Mutations in a nanobody designed against a Pseudomonas DUF7673 protein

The target is a DUF7673 domain-containing protein from Pseudomonas, possibly a single domain of it, with the sequence: MDMATRSALEHLLALAERDTTQSSKVANFLLAWWNAPENGGFDFADLYGLNQQTASCCGVVFSWIAQNGATPEAIGYAPRFRALALKWHGIK

The starting nanobody, numbered sequentially along its chain, is: EVQLVESGGGLVQAGDSLRLSCTASGRYSGFYILAWFRQAPGKEREFVSVIARSTGRTDYADSVRGRFSISADSAKNTVYLQMNSLKPEDTAVYYCAVSRRASRRDGSDEERYDHWGQGTQVTVSS

Backbone model:
């Protein structure tokens, strides 16, 4: 993964790890990439609720996924994505 | 579009056990969490139990904790609610519901869920 895409991914992860309205939408974007059957899909209308920088980061990561076909595990992000899934399932 | 079908409801005696099933089918039938809710006549719908698909993590309403057990069979896209030591106050229509996304709402909040089954009647006689 190139440096620009990794920077975009890190921005998205940092936001998804917070508790804002944008955080849950970015989490859905990332978790759908990782495992949509287990985590659900991403609603493209949610892009309208993201600021321009964040929406641009989603676009950068999406293009990389389309070109490379790799999972977060393949690029060393499995622990962080697992923690993200635990954060957002809403079960104490 | 996801379709949820509950089954296994019926009439039983107090102290009996019953097992409910909820099967998710149709296009894009995956789910993030699945919950059971119930509604008795004249009462508000209340949370019963929830399971997270990816982690197997569960939670229960206090009124059923220790008596009810939720489990999943990912291969069949099916979630079960085992109900033991049934009481007349467990009499209700039981609904399954799924959330297919991350949300700021808790798993016990019925507004978290975006797809609902039609419900199955459970009647517990004394």
């Amino acid at each position: 993964m190139d440096m620009a895409t990794r920077s975009a991914l890190e921005h998205l992860l940092a936001l998804a790890e917070r508790d804002t309205t944008q955080s849950s939408k970015v989490a859905n974007f990332l978790l759908a990439w990782w495992n949509a059957p287990e985590n659900g899909g991403f609603d493209f209308a949610d892009l309208y609720g993201l600021n321009q920088q964040t929406a641009s980061c989603c676009g950068v990561v999406f293009s990389w996924i389309a070109q490379n076909g790799a999972t977060p595990e393949a690029i060393g992000y499995a622990p962080r994505f697992r923690a993200l899934a635990l954060k957002w399932h809403g079960i104490k | 579009e996801v379709q949820l079908v509950e089954s296994g409801g019926g009439l039983v005696q107090a102290g009996d056990s019953l097992r409910l099933s909820c099967t998710a089918s149709g296009r894009y039938s995956g789910f993030y969490i699945l919950a059971w809710f119930r509604q008795a006549p004249g009462k508000e719908r209340e949370f019963v139990s929830v399971i997270a698909r990816s982690t197997g993590r569960t939670d229960y309403a206090d009124s059923v904790r220790g008596r009810f057990s939720i489990s999943a069979d990912s291969a069949k896209n099916t979630v079960y609610l085992q109900m033991n030591s049934l009481k007349p106050e467990d009499t209700a229509v039981y609904y399954c519901a799924v959330s297919r996304r991350a949300s700021r709402r808790d798993g016990s909040d019925e507004e978290r869920y975006d797809h609902w089954g039609q419900g199955t009647q459970v009647t517990v006689s004394s």

All structures and effects on binding described here are computed predictions, not laboratory measurements.

The first candidate changes A to I at position 52, in the binder's CDR2, where the alanine rests against the target's H89. Upon this mutation, the complex is predicted to form less readily. No reliable binding pose emerges, so the new contacts are unknown, but a larger, branched side chain may not fit so close to the histidine. The starting design is kept.

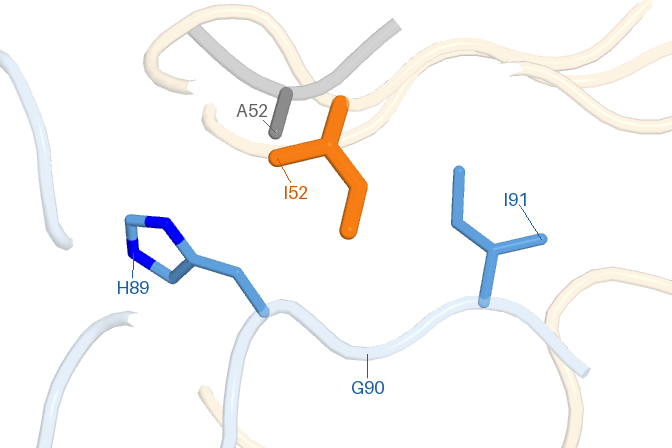
A to I at position 52 beside the target's H89, G90 and I91, with the old side chain in gray, the new one in orange and target residues in blue. Throughout, dashed lines are the polar contacts of just the one model drawn; the text follows the consensus of the predictions, so the two can differ.

The next candidate changes R to N at position 100, in CDR3, where the arginine only grazes the target's N39, G40 and G41. Predicted affinity after the mutation stands below that of the starting design. The binder's placement becomes uncertain, and such faint original contacts do not explain why.

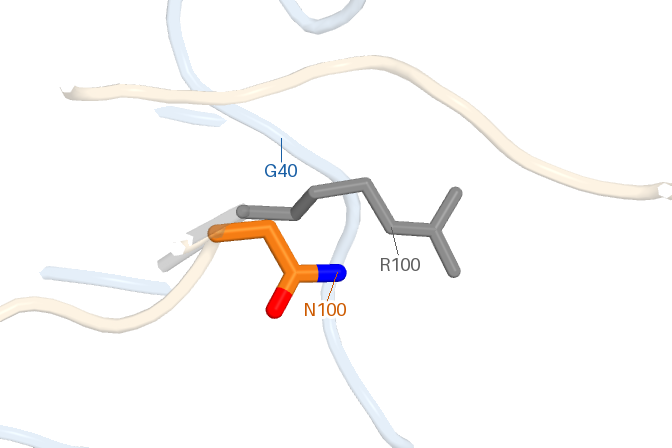
R to N at position 100, near the target's G40.

Also in CDR3, R112 hydrogen bonds to the backbone of the target's W88 and H89. Changing R to Q at position 112 leaves the binder's predicted hold looser, with no dependable pose. Glutamine is shorter and uncharged, and probably cannot replace arginine as a donor to the backbone carbonyls at the end of this target helix.

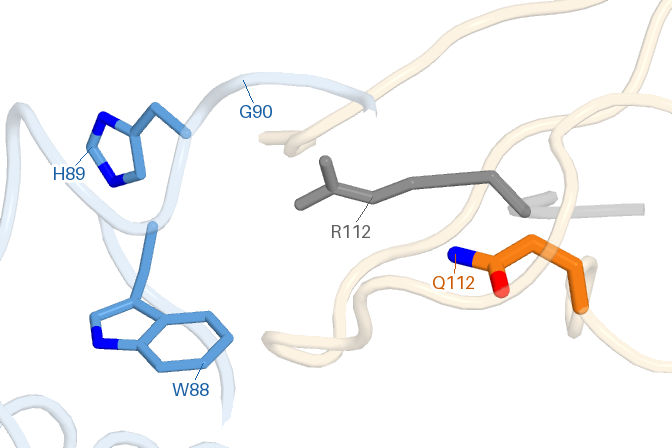
R to Q at position 112, with the target's W88, H89 and G90.

In CDR2, D59 lightly brushes the target's I91. Upon changing D to F at position 59, the modelled complex forms less readily. Again no pose can be trusted. An aromatic ring might seem a natural partner for isoleucine, but it may be too bulky here.

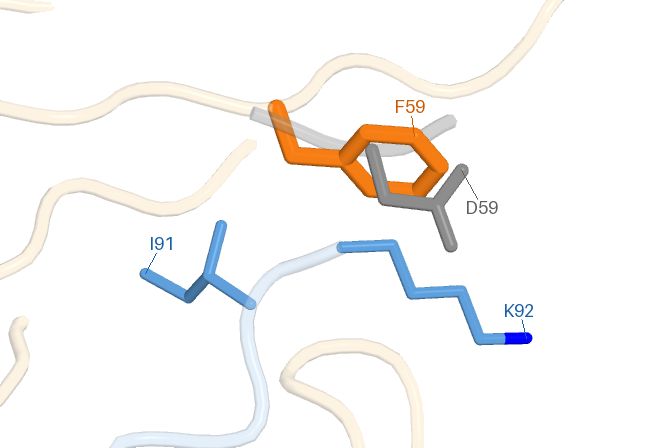
D to F at position 59, with the target's I91 and K92.

The following candidate changes R to K at position 104, in CDR3, where the arginine lies against the target's T20 and W88 and hydrogen bonds to T21. Expected affinity stands about level with that of the starting design, which is retained. The lysine keeps the packing, adds contact with the target's D19 and bonds to its backbone instead of to T21. Small contacts shift elsewhere, but a long, positively charged side chain of either kind appears to serve.

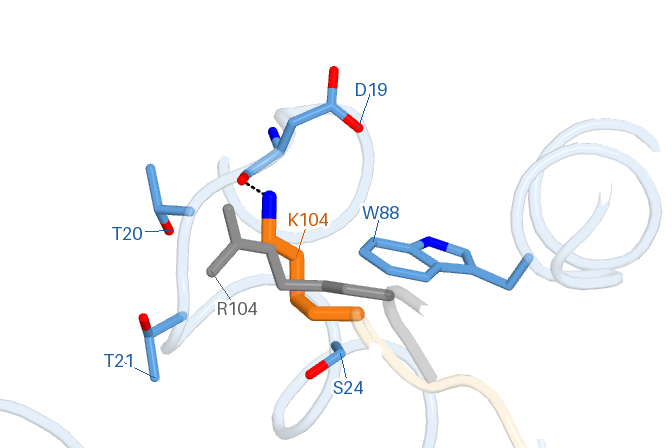
R to K at position 104, with the target's D19, T20, T21, S24 and W88.

R101, in CDR3, makes only glancing contact with the target's N28 and N39. Changing R to G at position 101 leaves the predicted hold much as it was, and the mutation is not adopted. Glycine skims the same residues, while gains and losses elsewhere seem to balance. The arginine side chain probably contributes little in this design.

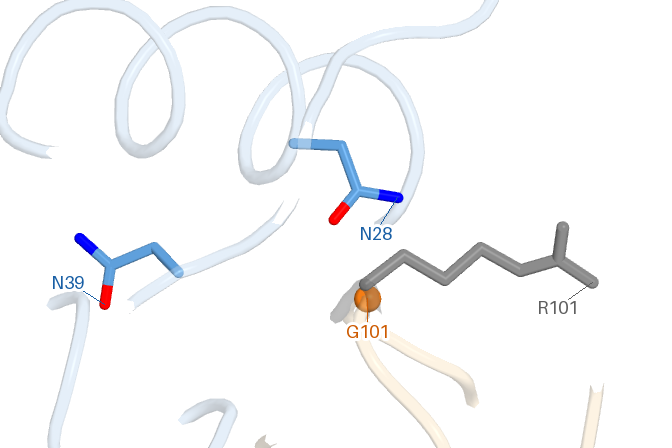
R to G at position 101, with the target's N28 and N39.

Another candidate changes R to F at position 100, the CDR3 arginine at the fringe of the target's N39, G40 and G41. The complex is predicted to form about as readily, so the starting design remains the best so far. Phenylalanine makes the same faint contacts. Set beside the asparagine result, this suggests that size matters more here than charge.

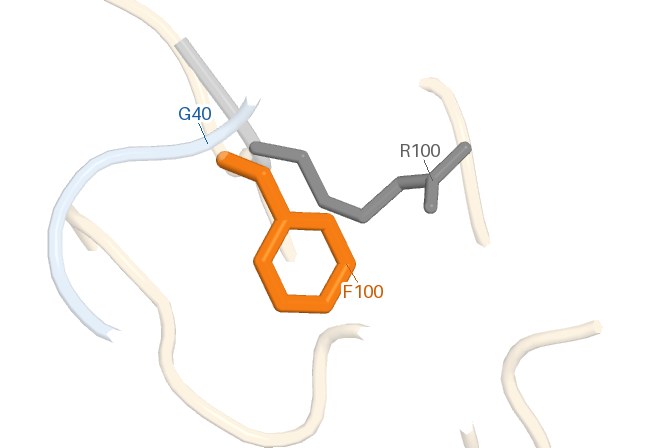
R to F at position 100, near the target's G40.

G107, in CDR3, forms a backbone-to-backbone hydrogen bond with the target's G90. After changing G to A at position 107, predicted affinity stands above that of the starting design, and this candidate becomes the best so far. Alanine keeps the bond and sets its methyl group against the target's I91. The binder's F31 gains a backbone bond to the target's P37, although the binder's R53 loses its salt bridge to the target's E38. The methyl probably helps by covering a hydrophobic side chain, and may also stiffen the loop.

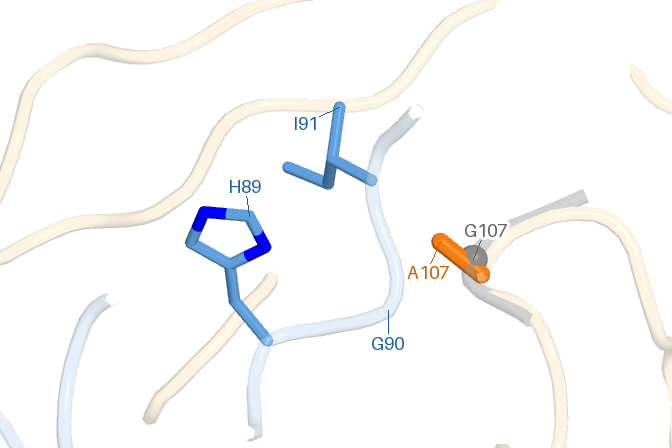
G to A at position 107, with the target's H89, G90 and I91.

The neighbouring binder residue, S108, has no lasting contact with the target. Changing S to Y at position 108 leaves the predicted hold tighter than that of the best design so far, and the mutation is carried forward. Tyrosine lies against the target's terminal K92 and hydrogen bonds to its backbone. The binder's S54 and R101 also settle against the target's E38 and N28, respectively. The likely advantage is reach, since tyrosine offers both a broad ring and a hydroxyl at a distance serine cannot span.

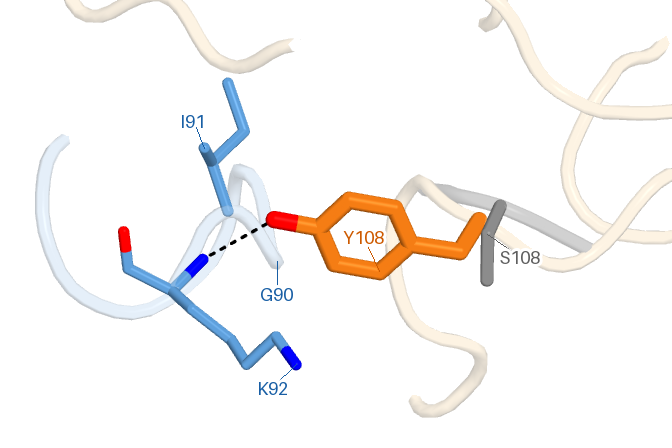
S to Y at position 108, with the target's G90, I91 and K92.

The next candidate changes T to V at position 55, in CDR2, where the threonine sits against the target's L86. The modelled complex forms more readily, and valine joins A107 and Y108 in the best design so far. It touches the target's A85 as well as L86. Meanwhile the binder's R53 recovers its salt bridge to the target's E38, and S74 in the framework hydrogen bonds to the same glutamate. Valine has nearly the shape of threonine, with a methyl in place of the hydroxyl, which plausibly suits this nonpolar patch of helix.

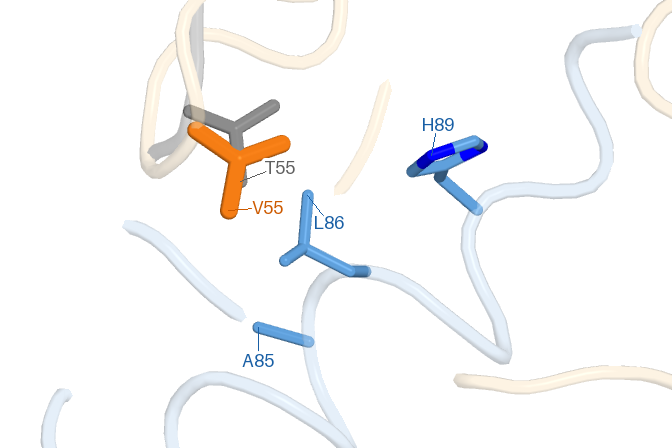
T to V at position 55, with the target's A85, L86 and H89.

R53, in CDR2, now lies against the target's E38, forms a salt bridge with it and hydrogen bonds to the backbone of P37. After changing R to N at position 53, expected affinity stands below that of the best design so far. Asparagine scarcely reaches either residue, and the binder's R57 and R104 lose their packing against the target's H89 and W88, respectively. A short, neutral side chain seems a poor substitute opposite the glutamate.

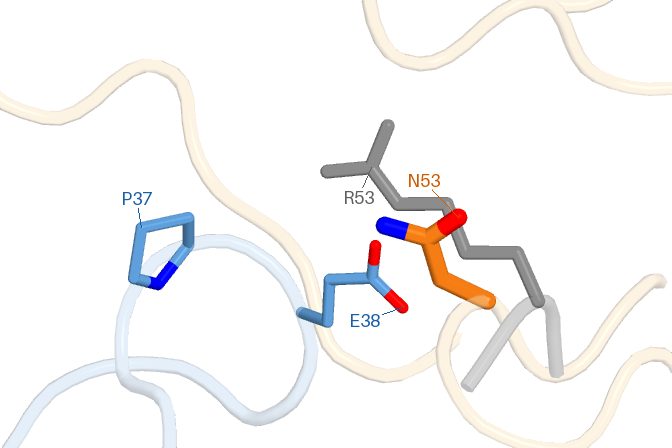
R to N at position 53, with the target's P37 and E38.

Further along CDR2, R57 packs against the target's H89 and I91 and hydrogen bonds to the backbone of K92. Changing R to V at position 57 leaves the predicted hold far looser. Valine keeps only the contact with I91. Despite some new contacts elsewhere, the binder's Y32 loses the target's W88 and its bond to A85, and F31 loses its bond to P37. Arginine's length and polar tip are probably needed to span this end of the target.

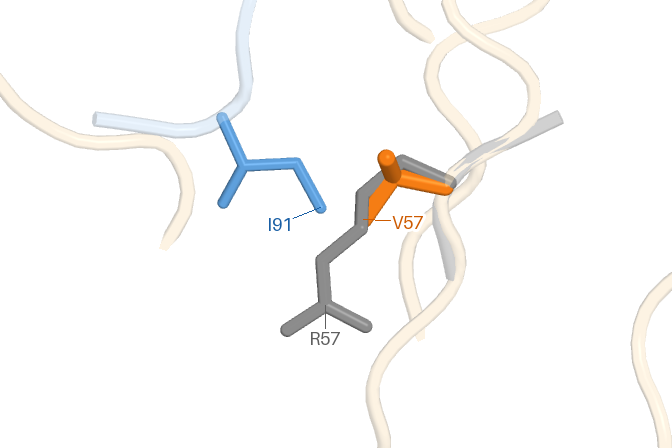
R to V at position 57 near the target's I91, with the old binder laid onto the new pose.

The following candidate changes D to E at position 59, where the CDR2 aspartate by now rests against the target's I91. The complex is predicted to form far less readily. Glutamate still touches I91, but the binder's F31, Y32 and S54 lose interactions with the target's P37, H89 and E38, respectively. With the charge unchanged, the extra length may be what unsettles the fit, though the local contact does not explain so large an effect.

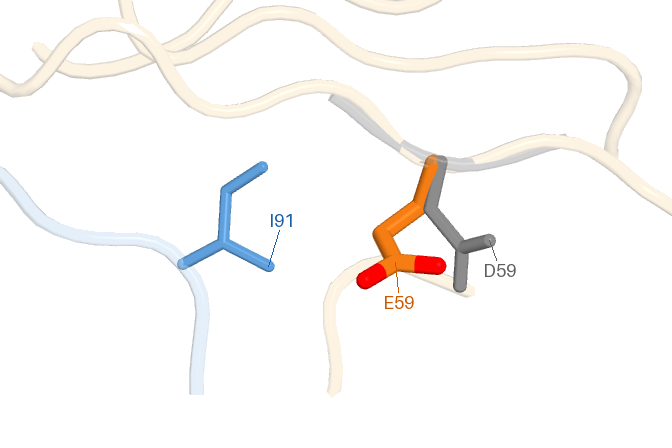
D to E at position 59 near the target's I91, with the old binder laid onto the new pose.

In the best design so far, R100 of CDR3 skims the target's N28, N39, G40 and G41. After changing R to T at position 100, predicted affinity stands far below that of this design. Threonine grazes only N39 and G40. The binder's Y108 gains contact with the target's I91, but F31 loses its bond to P37. As both asparagine and threonine fare poorly while phenylalanine is tolerated, a large side chain may support the binder's loops in a way the target contacts do not reveal.

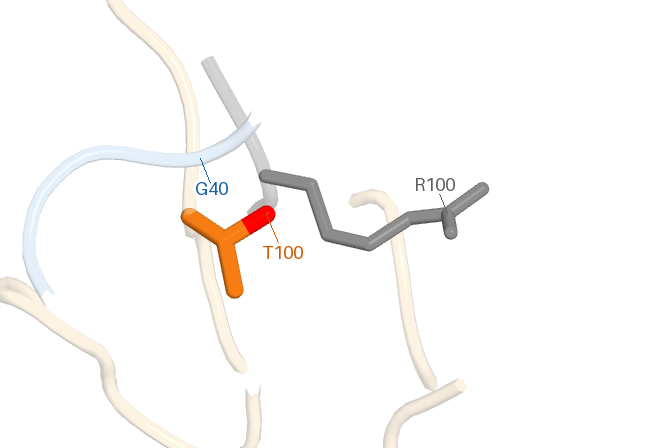
R to T at position 100, near the target's G40.

A107, in CDR3, bonds through its backbone to the target's G90 and packs against I91. Changing A to G at position 107, which restores the original residue, leaves the modelled hold far looser. The pose shifts, the packing disappears and the backbone bond moves from G90 to I91. The binder makes different contacts around the target's P37, and its Y32 loses the bonds to the target's A85 and H89. This supports the inference that the methyl group keeps the loop in register, even with Y108 and V55 present.

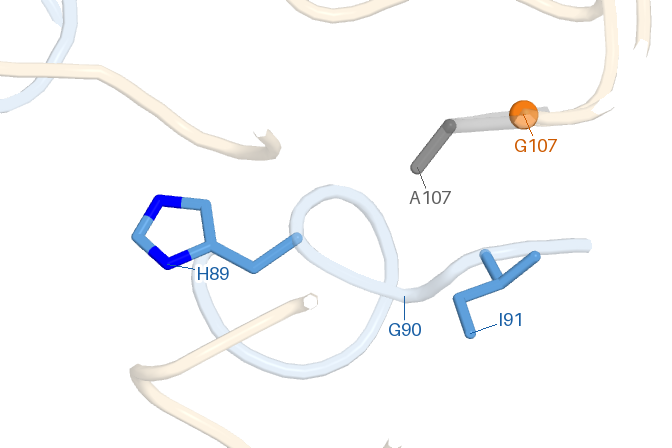
A to G at position 107, with the target's H89, G90 and I91.

In CDR1, F31 forms a backbone-to-backbone hydrogen bond with the target's P37. Upon changing F to Y at position 31, the complex is predicted to form about as readily, and phenylalanine is kept. Tyrosine loses the bond and only brushes the target's A36 to G40. The binder's A107 gains packing against the target's G90, while R57 loses it against H89. The hydroxyl appears to add nothing, and the bond to P37 seems dispensable by itself.

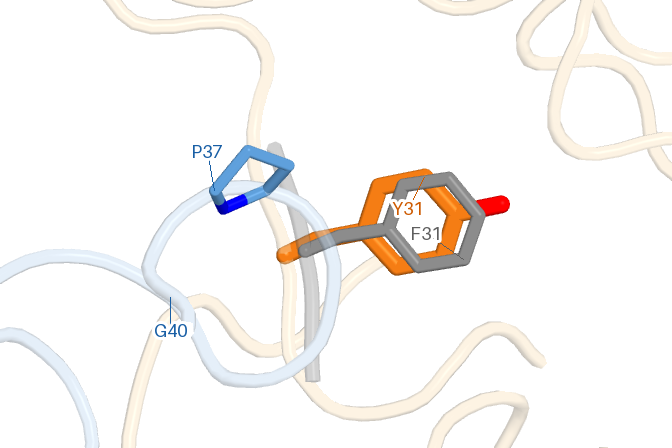
F to Y at position 31, with the target's P37 and G40.

Another candidate changes D to L at position 59, the CDR2 aspartate lying against the target's I91. Expected affinity stands far below that of the best design so far. Leucine also packs against I91, and the binder's D106 gains a salt bridge to the target's K92. However, the binder's R104 loses the target's T20 and T21, and F31 loses its bond to P37. Since phenylalanine, glutamate and leucine all fare worse, this position may need both the short reach and the polarity of aspartate, perhaps to position neighbouring binder residues.

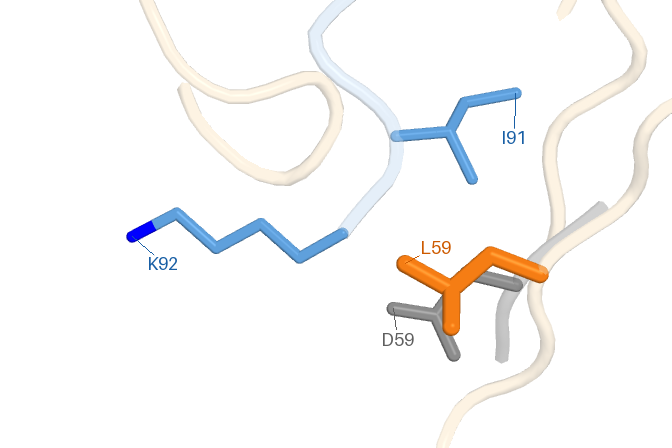
D to L at position 59, with the target's I91 and K92.

The best design overall carries T to V at position 55, G to A at position 107 and S to Y at position 108. It is predicted to bind far better than the starting design, with moderate confidence in the modelled interface. Its sequence is: EVQLVESGGGLVQAGDSLRLSCTASGRYSGFYILAWFRQAPGKEREFVSVIARSVGRTDYADSVRGRFSISADSAKNTVYLQMNSLKPEDTAVYYCAVSRRASRRDAYDEERYDHWGQGTQVTVSS

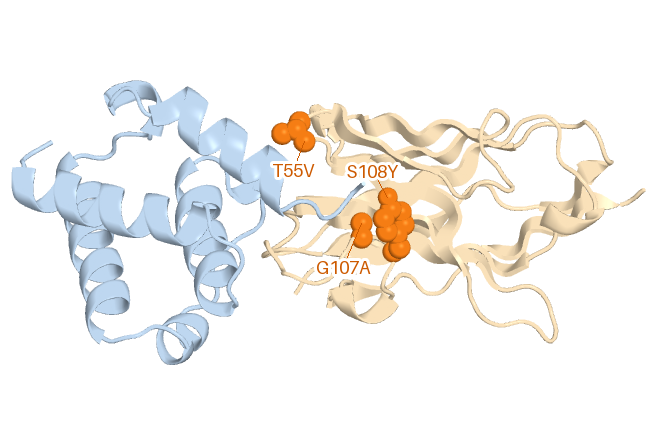
The whole final complex, with the target in pale blue, the binder in pale orange and the side chains that differ from the start as orange spheres.

The predictions favor a binder that grips the target's C-terminal stretch, from A85 to K92, with nonpolar packing and hydrogen bonds to its backbone. On the binder, this means valine at 55 against the helix, alanine at 107 against the tail, tyrosine at 108 to reach its end, and arginines at 57 and 112 as long hydrogen bond donors. The binder's Y32, I33 and V50 also line this region, though their roles are untested. On the flanks, the predictions favor arginine at 53 opposite the target's E38, and arginine or lysine at 104 near its T20 and W88.

They also favor keeping a small residue at binder position 52, aspartate at 59 and a large side chain at 100, while 31 and 101 tolerate the substitutions tried. The changes they argue against are shortening the arginines at 53, 57, 100 and 112, returning to glycine at 107, and adding bulk at 52 or 59, even where a hydrophobic neighbour on the target seems to invite it.